User: The target is an HPr-rel-A system PqqD family protein from Burkholderiales: MAHWQLNELAVLHWRQWQDEWVIFDESSGQTLVADALMAASLMALEEGALSLTELEAQVRDDLQWPASEMLAPRIVTGLEFLSGLGLVRAENP

The starting nanobody, numbered sequentially like the target, is: QVQLVESGGGLVQAGGSLRLSCAASGFTSNILNTAWYRQAPGKEREWVAAILSGSGITRYADSVKGRFTISRDNAKNTVYLQMNSLKPEDTAVYYCNVKSVVSPRRSASYWGQGTQVTVSA

Here is the predicted structure of the unmutated complex.
């Protein structure tokens, strides 16, 4: 099962802008606007690499997302976006 | 200093309505999610509803769906819980909970002191 992780060089700076986050990565010089779901995902990965199952559990707890409601596809969509920016990657164990 | 202040609780007859407010102040970092919990005497604290920052996606416990509505007024930094068609089993202390980013790698959970809701038969 793949583990997701931040790019090892990433250094993220977080600022709230209205209802969203502006996140600046020092290593790439990129700035992105993130909603709470993407922000929670990135914050969880700053603690270390996680499988999708582990990441989902952490994000579900952080956002009080009901167990009866799907969350994983939303997380995967965000991870794929971040992967396209080079901020995260999937790695097989 | 971070503070959450709940208000709007009270005594109401079954079938009535109340609106709870959770006013947040002192947050210099990002709020991810605001939720309402409740605790009835002799029972465990249970999650009731939540609203996600940014998108505003709402989630509800099955026991309150269709009767309760959570909303946010960003200008006032306040989250509301509109409680309609109240039942005696809704009697509880209602707590506001905020999950916030406190550093690039950490979140923290903050709780208000609670507001009592009592629904008489």
């Amino acid at each position: 099962m793949a583990h997701w992780q931040l790019n090892e060089l990433a250094v993220l700076h977080w600022r709230q802008w209205q209802d969203e986050w502006v996140i600046f990565d020092e290593s790439s010089g990129q700035t992105l606007v993130a909603d709470a779901l993407m922000a929670a995902s990135l914050m969880a990965l700053e603690e270390g690499a996680l499988s999708l199952t582990e990441l989902e559990a952490q994000v579900r707890d952080d956002l009080q997302w009901p167990a009866s409601e799907m969350l994983a596809p939303r997380i995967v969509t965000g991870l794929e976006f971040l992967s396209g920016l080079g901020l995260v990657r999937a790695e097989n164990p | 200093q971070v503070q959450l202040v709940e208000s709007g609780g009270g005594l109401v007859q079954a079938g009535g309505s109340l609106r709870l407010s959770c006013a947040a102040s002192g947050f210099t970092s990002n709020i991810l999610n605001t939720a309402w919990y409740r605790q009835a005497p002799g029972k465990e604290r249970e999650w009731v509803a939540a609203i996600l920052s940014g998108s505003g996606i709402t989630r509800y416990a099955d026991s309150v769906k269709g009767r309760f509505t959570i909303s946010r007024d960003n200008a006032k930094n306040t989250v509301y819980l509109q409680m309609n068609s109240l039942k005696p089993e809704d009697t509880a202390v209602y707590y506001c909970n905020v999950k916030s980013v406190v550093s690039p790698r950490r979140s923290a959970s903050y709780w208000g002191q609670g507001t009592q809701v009592t629904v008489s038969a």

Advisor: Every structure here is computed rather than measured, and each effect on binding is a judgment drawn from how a prediction model scores the interface.

User: What does binder Arg59 to Phe, in CDR2, do?

Advisor: It is expected to help, and becomes the baseline. The starting design has no reliable placement, whereas Phe59 settles against target Trp65, Pro66 and Glu69. An aromatic ring plausibly suits the tryptophan and proline better than a charged chain does.

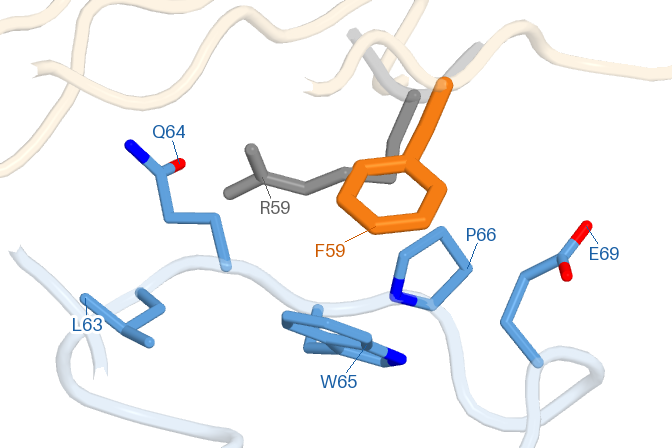
Arg59 to Phe near target Trp65, Pro66 and Glu69, with the old side chain gray, the new orange and target residues blue. Only one of the repeated predictions is pictured each time, with dashes for its possible hydrogen bonds; the discussion ignores those that don't recur across predictions.

User: And Pro104 to Arg, in CDR3?

Advisor: The score is essentially unchanged, so Pro104 stays. Proline grazes target Glu47, and arginine only brushes target Leu12, Met43 and Glu46. The added charge finds no firm partner, while binder Arg105 loses its salt bridge to Glu46.

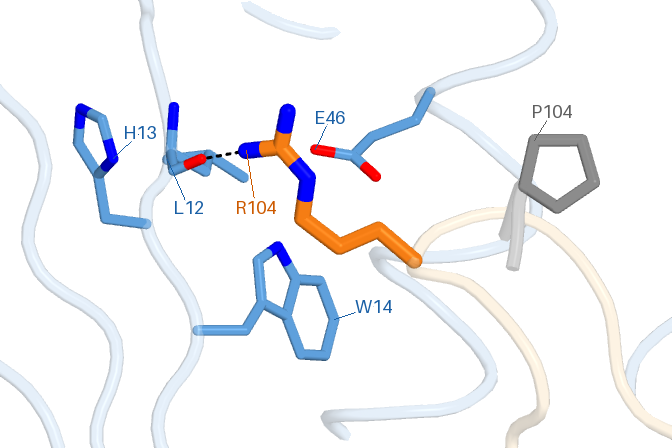
Pro104 to Arg, overlaid near target Leu12, Trp14 and Glu46.

User: What about Thr34 to Met in CDR1 with Leu52 to Phe in CDR2?

Advisor: The pair is far superior by the score, and both edits join the baseline. Neither residue at 34 touches the target consistently. Phe52 keeps leucine's contacts with target Leu63 and Trp65 and adds Pro66, perhaps covering that nonpolar patch better.

Binder Ser53 gains contact with target Asp19 and a backbone hydrogen bond with Ala36, and binder Ser55 meets target Asp35. Binder Asn33 gives up contacts with target Asp62, Leu63 and Gln64. Neither edit can be credited alone.

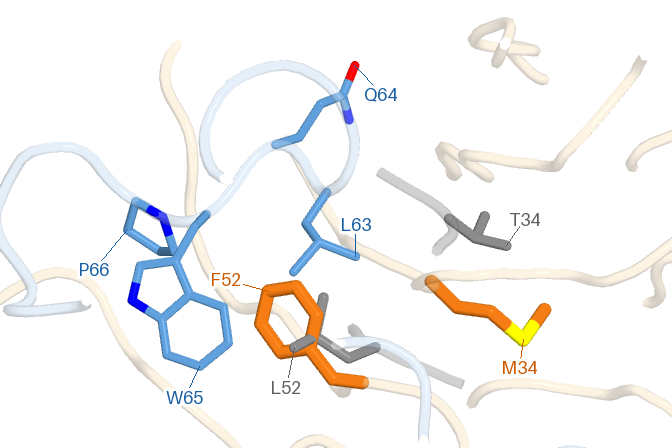
Leu52 to Phe and Thr34 to Met, with target Leu63, Trp65 and Pro66.

User: Phe52 to Gly, together with Asn97 to Arg in CDR3?

Advisor: This step is expected to hurt badly, leaving no dependable pose. Glycine removes the ring lying against target Leu63, Trp65 and Pro66, while arginine replaces an amide that hydrogen-bonds to target Gln64. Either could be responsible.

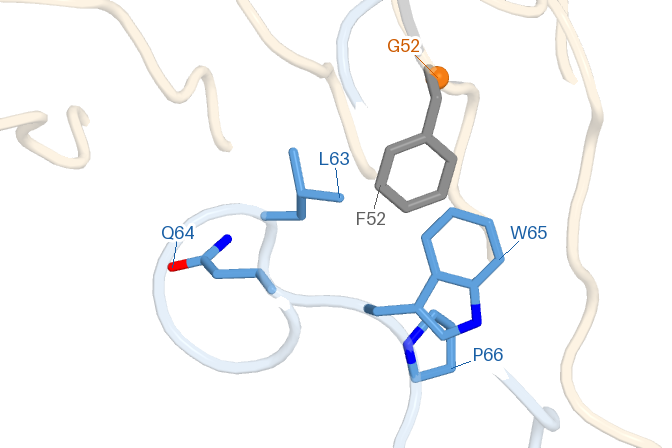
Phe52 to Gly, overlaid on the earlier pose near target Leu63, Trp65 and Pro66.

User: How does Phe59 to Leu fare?

Advisor: It scores about level, and Phe59 remains. Leucine touches the same target Trp65, Pro66 and Glu69, suggesting that nonpolar bulk matters more than aromaticity. Binder Trp47 and Ile57 pick up target Glu69 and Arg74 respectively, while binder Phe52 loses Pro66.

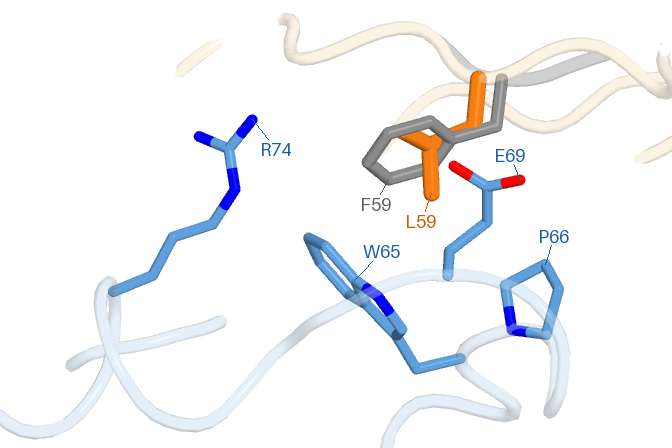
Phe59 to Leu beside target Trp65, Pro66, Glu69 and Arg74.

User: Ser55 to Arg, in CDR2?

Advisor: By the score, it is far inferior. Serine rests against target Asp35, but with arginine the nanobody cannot be placed reliably. The opposite charges look compatible, so the trouble may be size.

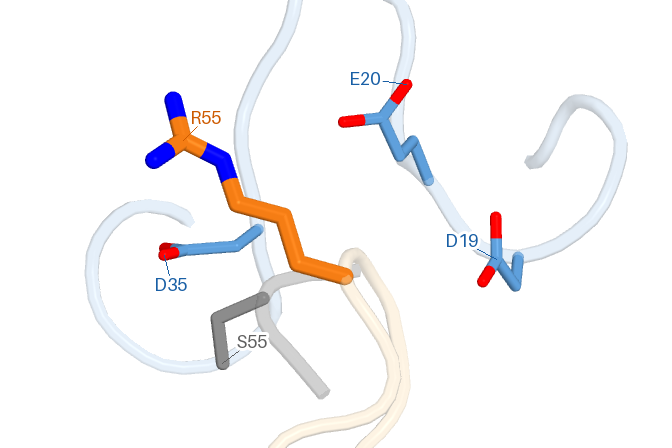
Ser55 to Arg near target Asp19, Glu20 and Asp35.

User: What happens with Asn30 to Asp, in CDR1?

Advisor: It is expected to hurt a great deal. Asn30 lies against target Gln16 and Trp21, with a backbone hydrogen bond to Gln16; the variant has no clear pose. Nearby target Asp19 and Glu20 might repel the new charge.

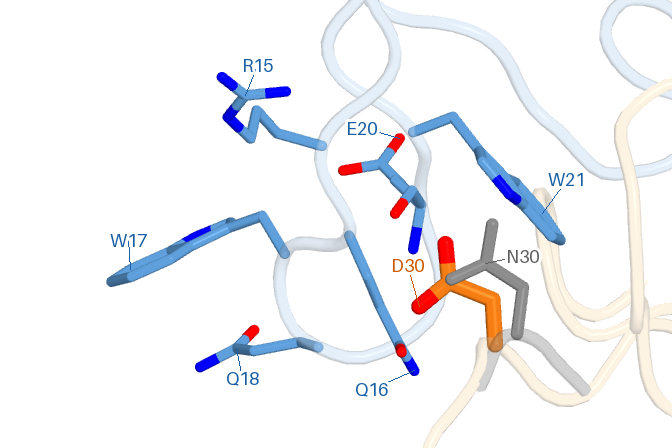
Asn30 to Asp, overlaid on the earlier pose near target Gln16, Glu20 and Trp21.

User: And Ser55 to Thr?

Advisor: This is much inferior by the score. Both residues touch target Asp35, so the contacts do not explain the drop. Alongside the arginine result, it hints that even an extra methyl group fits poorly.

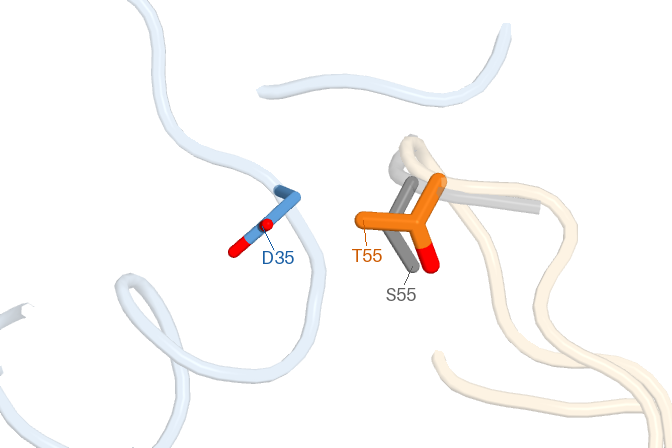
Ser55 to Thr beside target Asp35.

User: Ile31 to Leu, in CDR1?

Advisor: Expect it to hurt considerably. Isoleucine skims target Trp21, whereas leucine skims Met43. Binder Lys99 loses its hydrogen bond to the target Asp62 backbone, and binder Arg105 its packing against target Glu47. The different branching may shift how the loops sit.

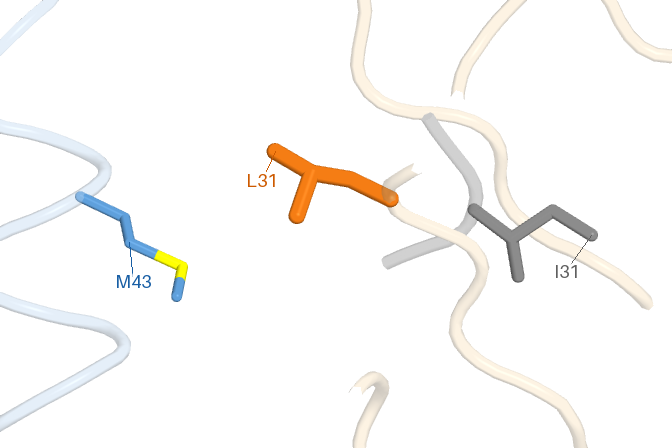
Ile31 to Leu, overlaid near target Met43.

User: What about Phe52 to Val with Arg105 to Gly in CDR3?

Advisor: Together they are far inferior by the score. Valine keeps target Leu63 but misses Trp65 and Pro66. Glycine gives up arginine's salt bridge to target Glu47 and only brushes that helix.

Binder Asn33 regains its earlier contacts, but binder Leu32, Ser55 and Lys99 lose interactions with target Ala36, Asp35 and Asp62 respectively. The blame cannot be divided between the edits.

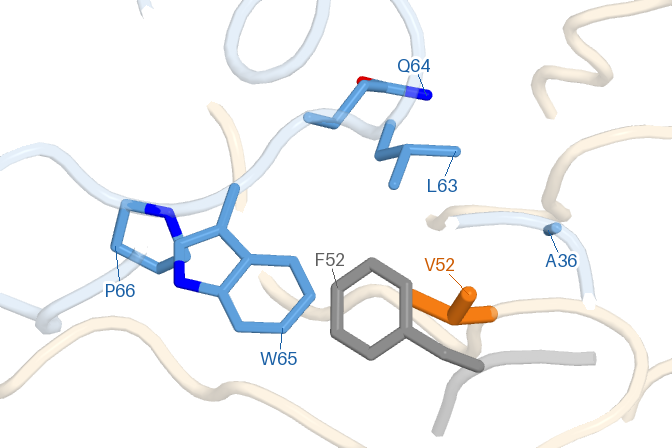
Phe52 to Val near target Leu63, Trp65 and Pro66.

User: How about Asn30 to Ser?

Advisor: It is expected to hurt substantially. Serine touches and hydrogen-bonds to target Trp21 but loses Gln16. Binder Ser53 and Ser55 let go of target Asp19 and Asp35, and binder Lys99 loses its bond to target Asp62. One new hydrogen bond apparently cannot offset this.

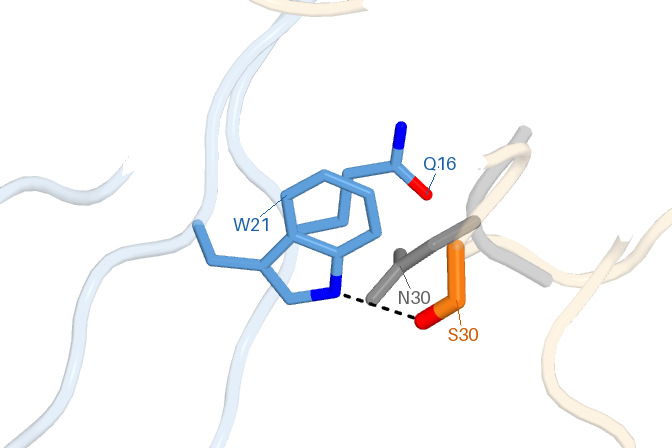
Asn30 to Ser beside target Gln16 and Trp21.

User: Gly54 to Asn, in CDR2?

Advisor: The variant is far inferior by the score and has no settled pose. Gly54 hydrogen-bonds through its backbone to target Asp19, including that residue's own backbone. So close an approach probably leaves little room for a side chain.

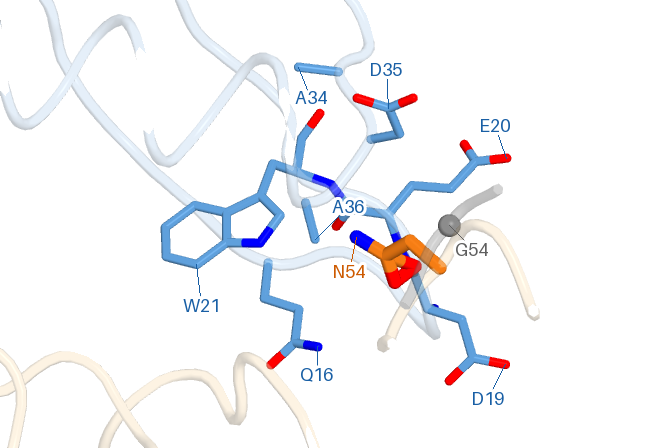
Gly54 to Asn near target Asp19, Glu20 and Asp35.

User: What does Asn97 to Tyr do?

Advisor: It is expected to hurt severely. Asparagine hydrogen-bonds to target Gln64, while tyrosine leaves the placement uncertain. A bulky ring likely cannot reproduce that short amide pairing.

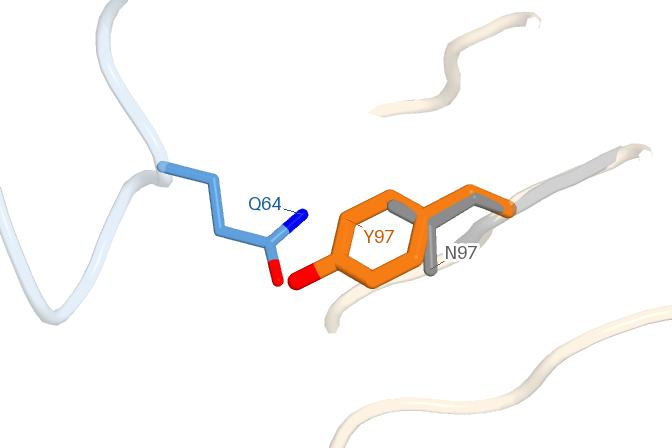
Asn97 to Tyr, overlaid on the earlier pose near target Gln64.

User: And Lys99 to His, in CDR3?

Advisor: The score marks it as much inferior. Lysine hydrogen-bonds to the backbones of target Asp61 and Asp62; histidine keeps only the Asp62 bond and lies against Leu63 and Gln64. Binder Asn97 and Ser109 lose hydrogen bonds to target Gln64, and binder Ser107 loses one to Asp62. Lysine's reach and charge seem to support this network.

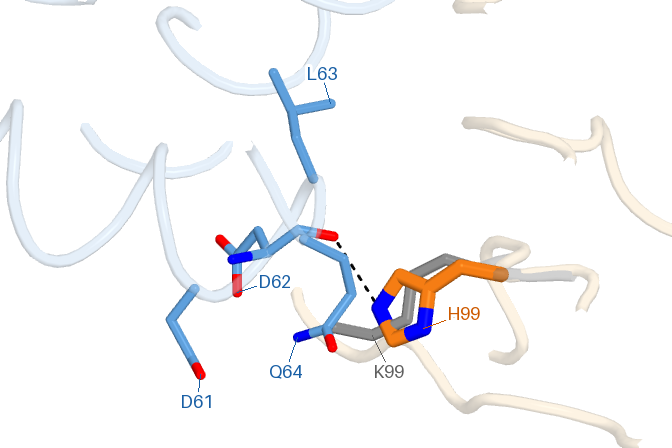
Lys99 to His near target Asp61, Asp62, Leu63 and Gln64.

User: Asn30 to Glu?

Advisor: This edit is expected to hurt heavily. No trustworthy pose replaces asparagine's fit against target Gln16 and Trp21. As with aspartate, repulsion is possible, though the serine result shows charge cannot be the whole story.

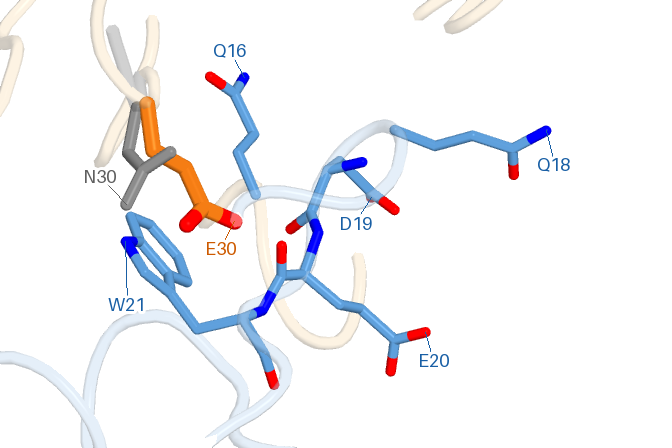
Asn30 to Glu, overlaid on the earlier pose near target Gln16, Asp19 and Trp21.

User: What about Phe59 to Arg with Arg105 to Gly?

Advisor: The combination is far inferior by the score, and the nanobody docks differently. Position 59 leaves target Trp65, Pro66 and Glu69 for Trp14 and Met43, forming salt bridges with Glu46 and Glu47. Gly105 loses arginine's Glu47 bridge and just grazes target Ala36 and Trp65. New salt bridges need not mean a better design.

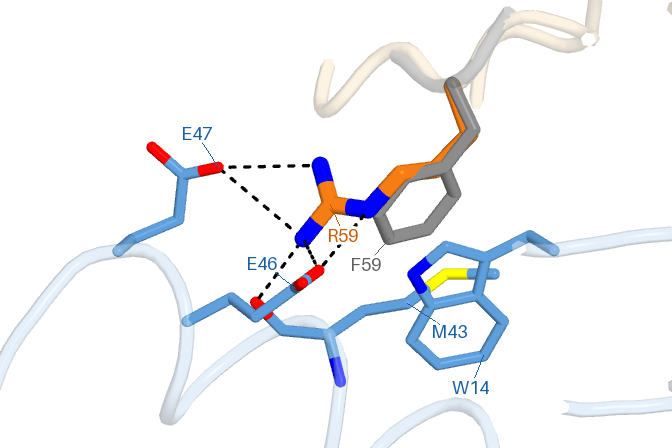
Phe59 to Arg, overlaid near target Trp14, Met43, Glu46 and Glu47.

User: Asn33 to Gln in CDR1, plus Ser53 to Glu in CDR2?

Advisor: They are expected to hurt greatly, and no convincing pose emerges. Asn33 hydrogen-bonds to the target Leu63 backbone, while Ser53 touches target Asp19 and pairs backbones with Ala36. Glutamine may be too long, or glutamate repelled by Asp19; this step cannot say which.

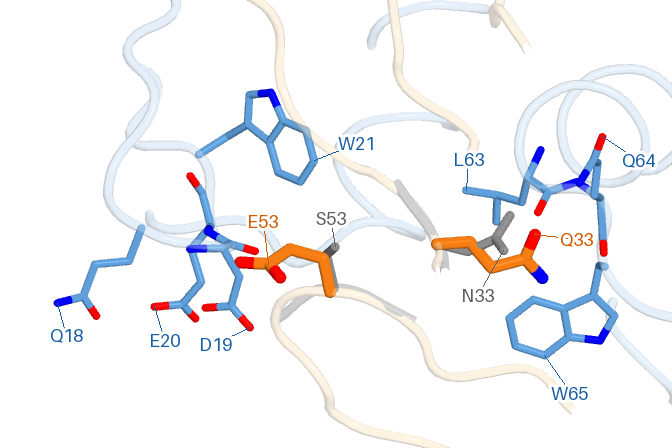
Asn33 to Gln and Ser53 to Glu, overlaid on the earlier pose near target Asp19 and Leu63.

User: And Phe59 to Arg alone?

Advisor: It is far inferior by the score. Without the ring against target Trp65, Pro66 and Glu69, the pose becomes unreliable even with binder Arg105 present. That supports a preference for a nonpolar residue at 59.

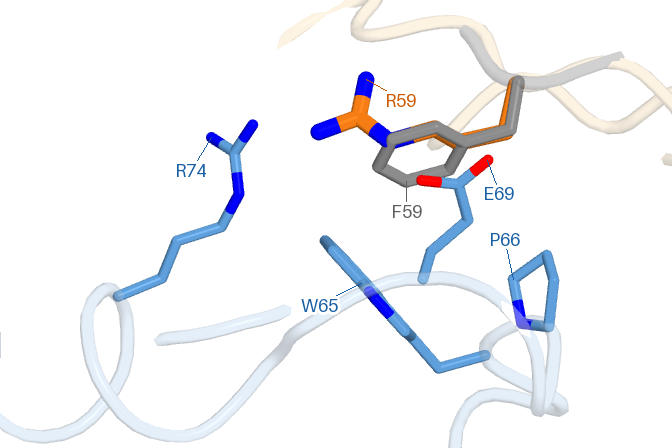
Phe59 to Arg, overlaid on the earlier pose near target Trp65, Pro66 and Glu69.

User: How does Asn30 to Gly fare?

Advisor: It is expected to help, and enters the baseline. Glycine loses asparagine's backbone bond to target Gln16 and only grazes Gln16 and Trp21. However, binder Ser29 gains a backbone hydrogen bond to Trp21, and binder Val101 now rests against it. Glycine may permit a loop shape that Asn, Asp, Ser and Glu disfavor.

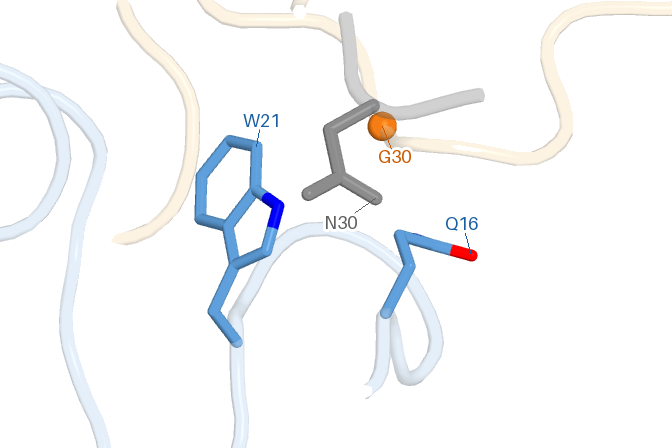
Asn30 to Gly beside target Gln16 and Trp21.

User: Which design is best overall, and what does this target want?

Advisor: The best carries Asn30 to Gly, Thr34 to Met, Leu52 to Phe and Arg59 to Phe. It is far superior to the start by the score, with a confidently predicted interface: QVQLVESGGGLVQAGGSLRLSCAASGFTSGILNMAWYRQAPGKEREWVAAIFSGSGITFYADSVKGRFTISRDNAKNTVYLQMNSLKPEDTAVYYCNVKSVVSPRRSASYWGQGTQVTVSA

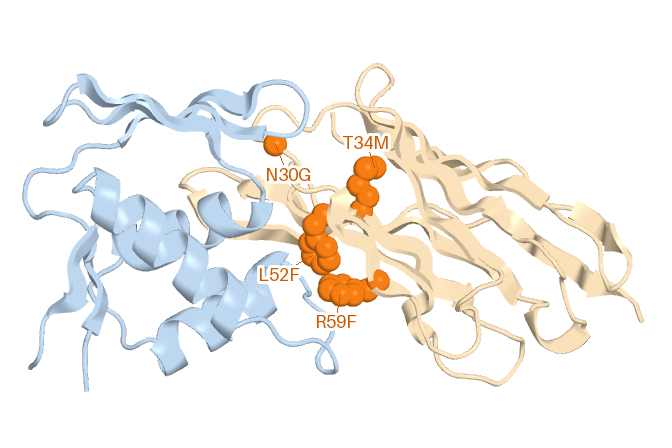
The final complex, target pale blue and binder pale orange, with changed side chains as orange spheres.

The predictions favor nonpolar bulk over target Leu63, Trp65 and Pro66, supplied by binder Phe52 and by Phe or Leu at 59. They favor small residues at binder 53 to 55, close to target Asp19 and Ala36, and glycine at binder 30, with binder Ser29, Leu32 and Val101 engaging target Trp21.

Target Asp61 to Gln64 suits the hydrogen bonds of binder Asn33, Asn97, Lys99 and Ser107. Binder Arg105 and Arg106 form salt bridges with target Glu46 and Glu47, though their individual value is untested.

On the binder, the predictions argue against arginine at 59, larger residues at 54, 55 or 97, acids or serine at 30, leucine at 31 and histidine at 99. Shrinking Phe52 also looks risky, although it is only tried alongside other edits.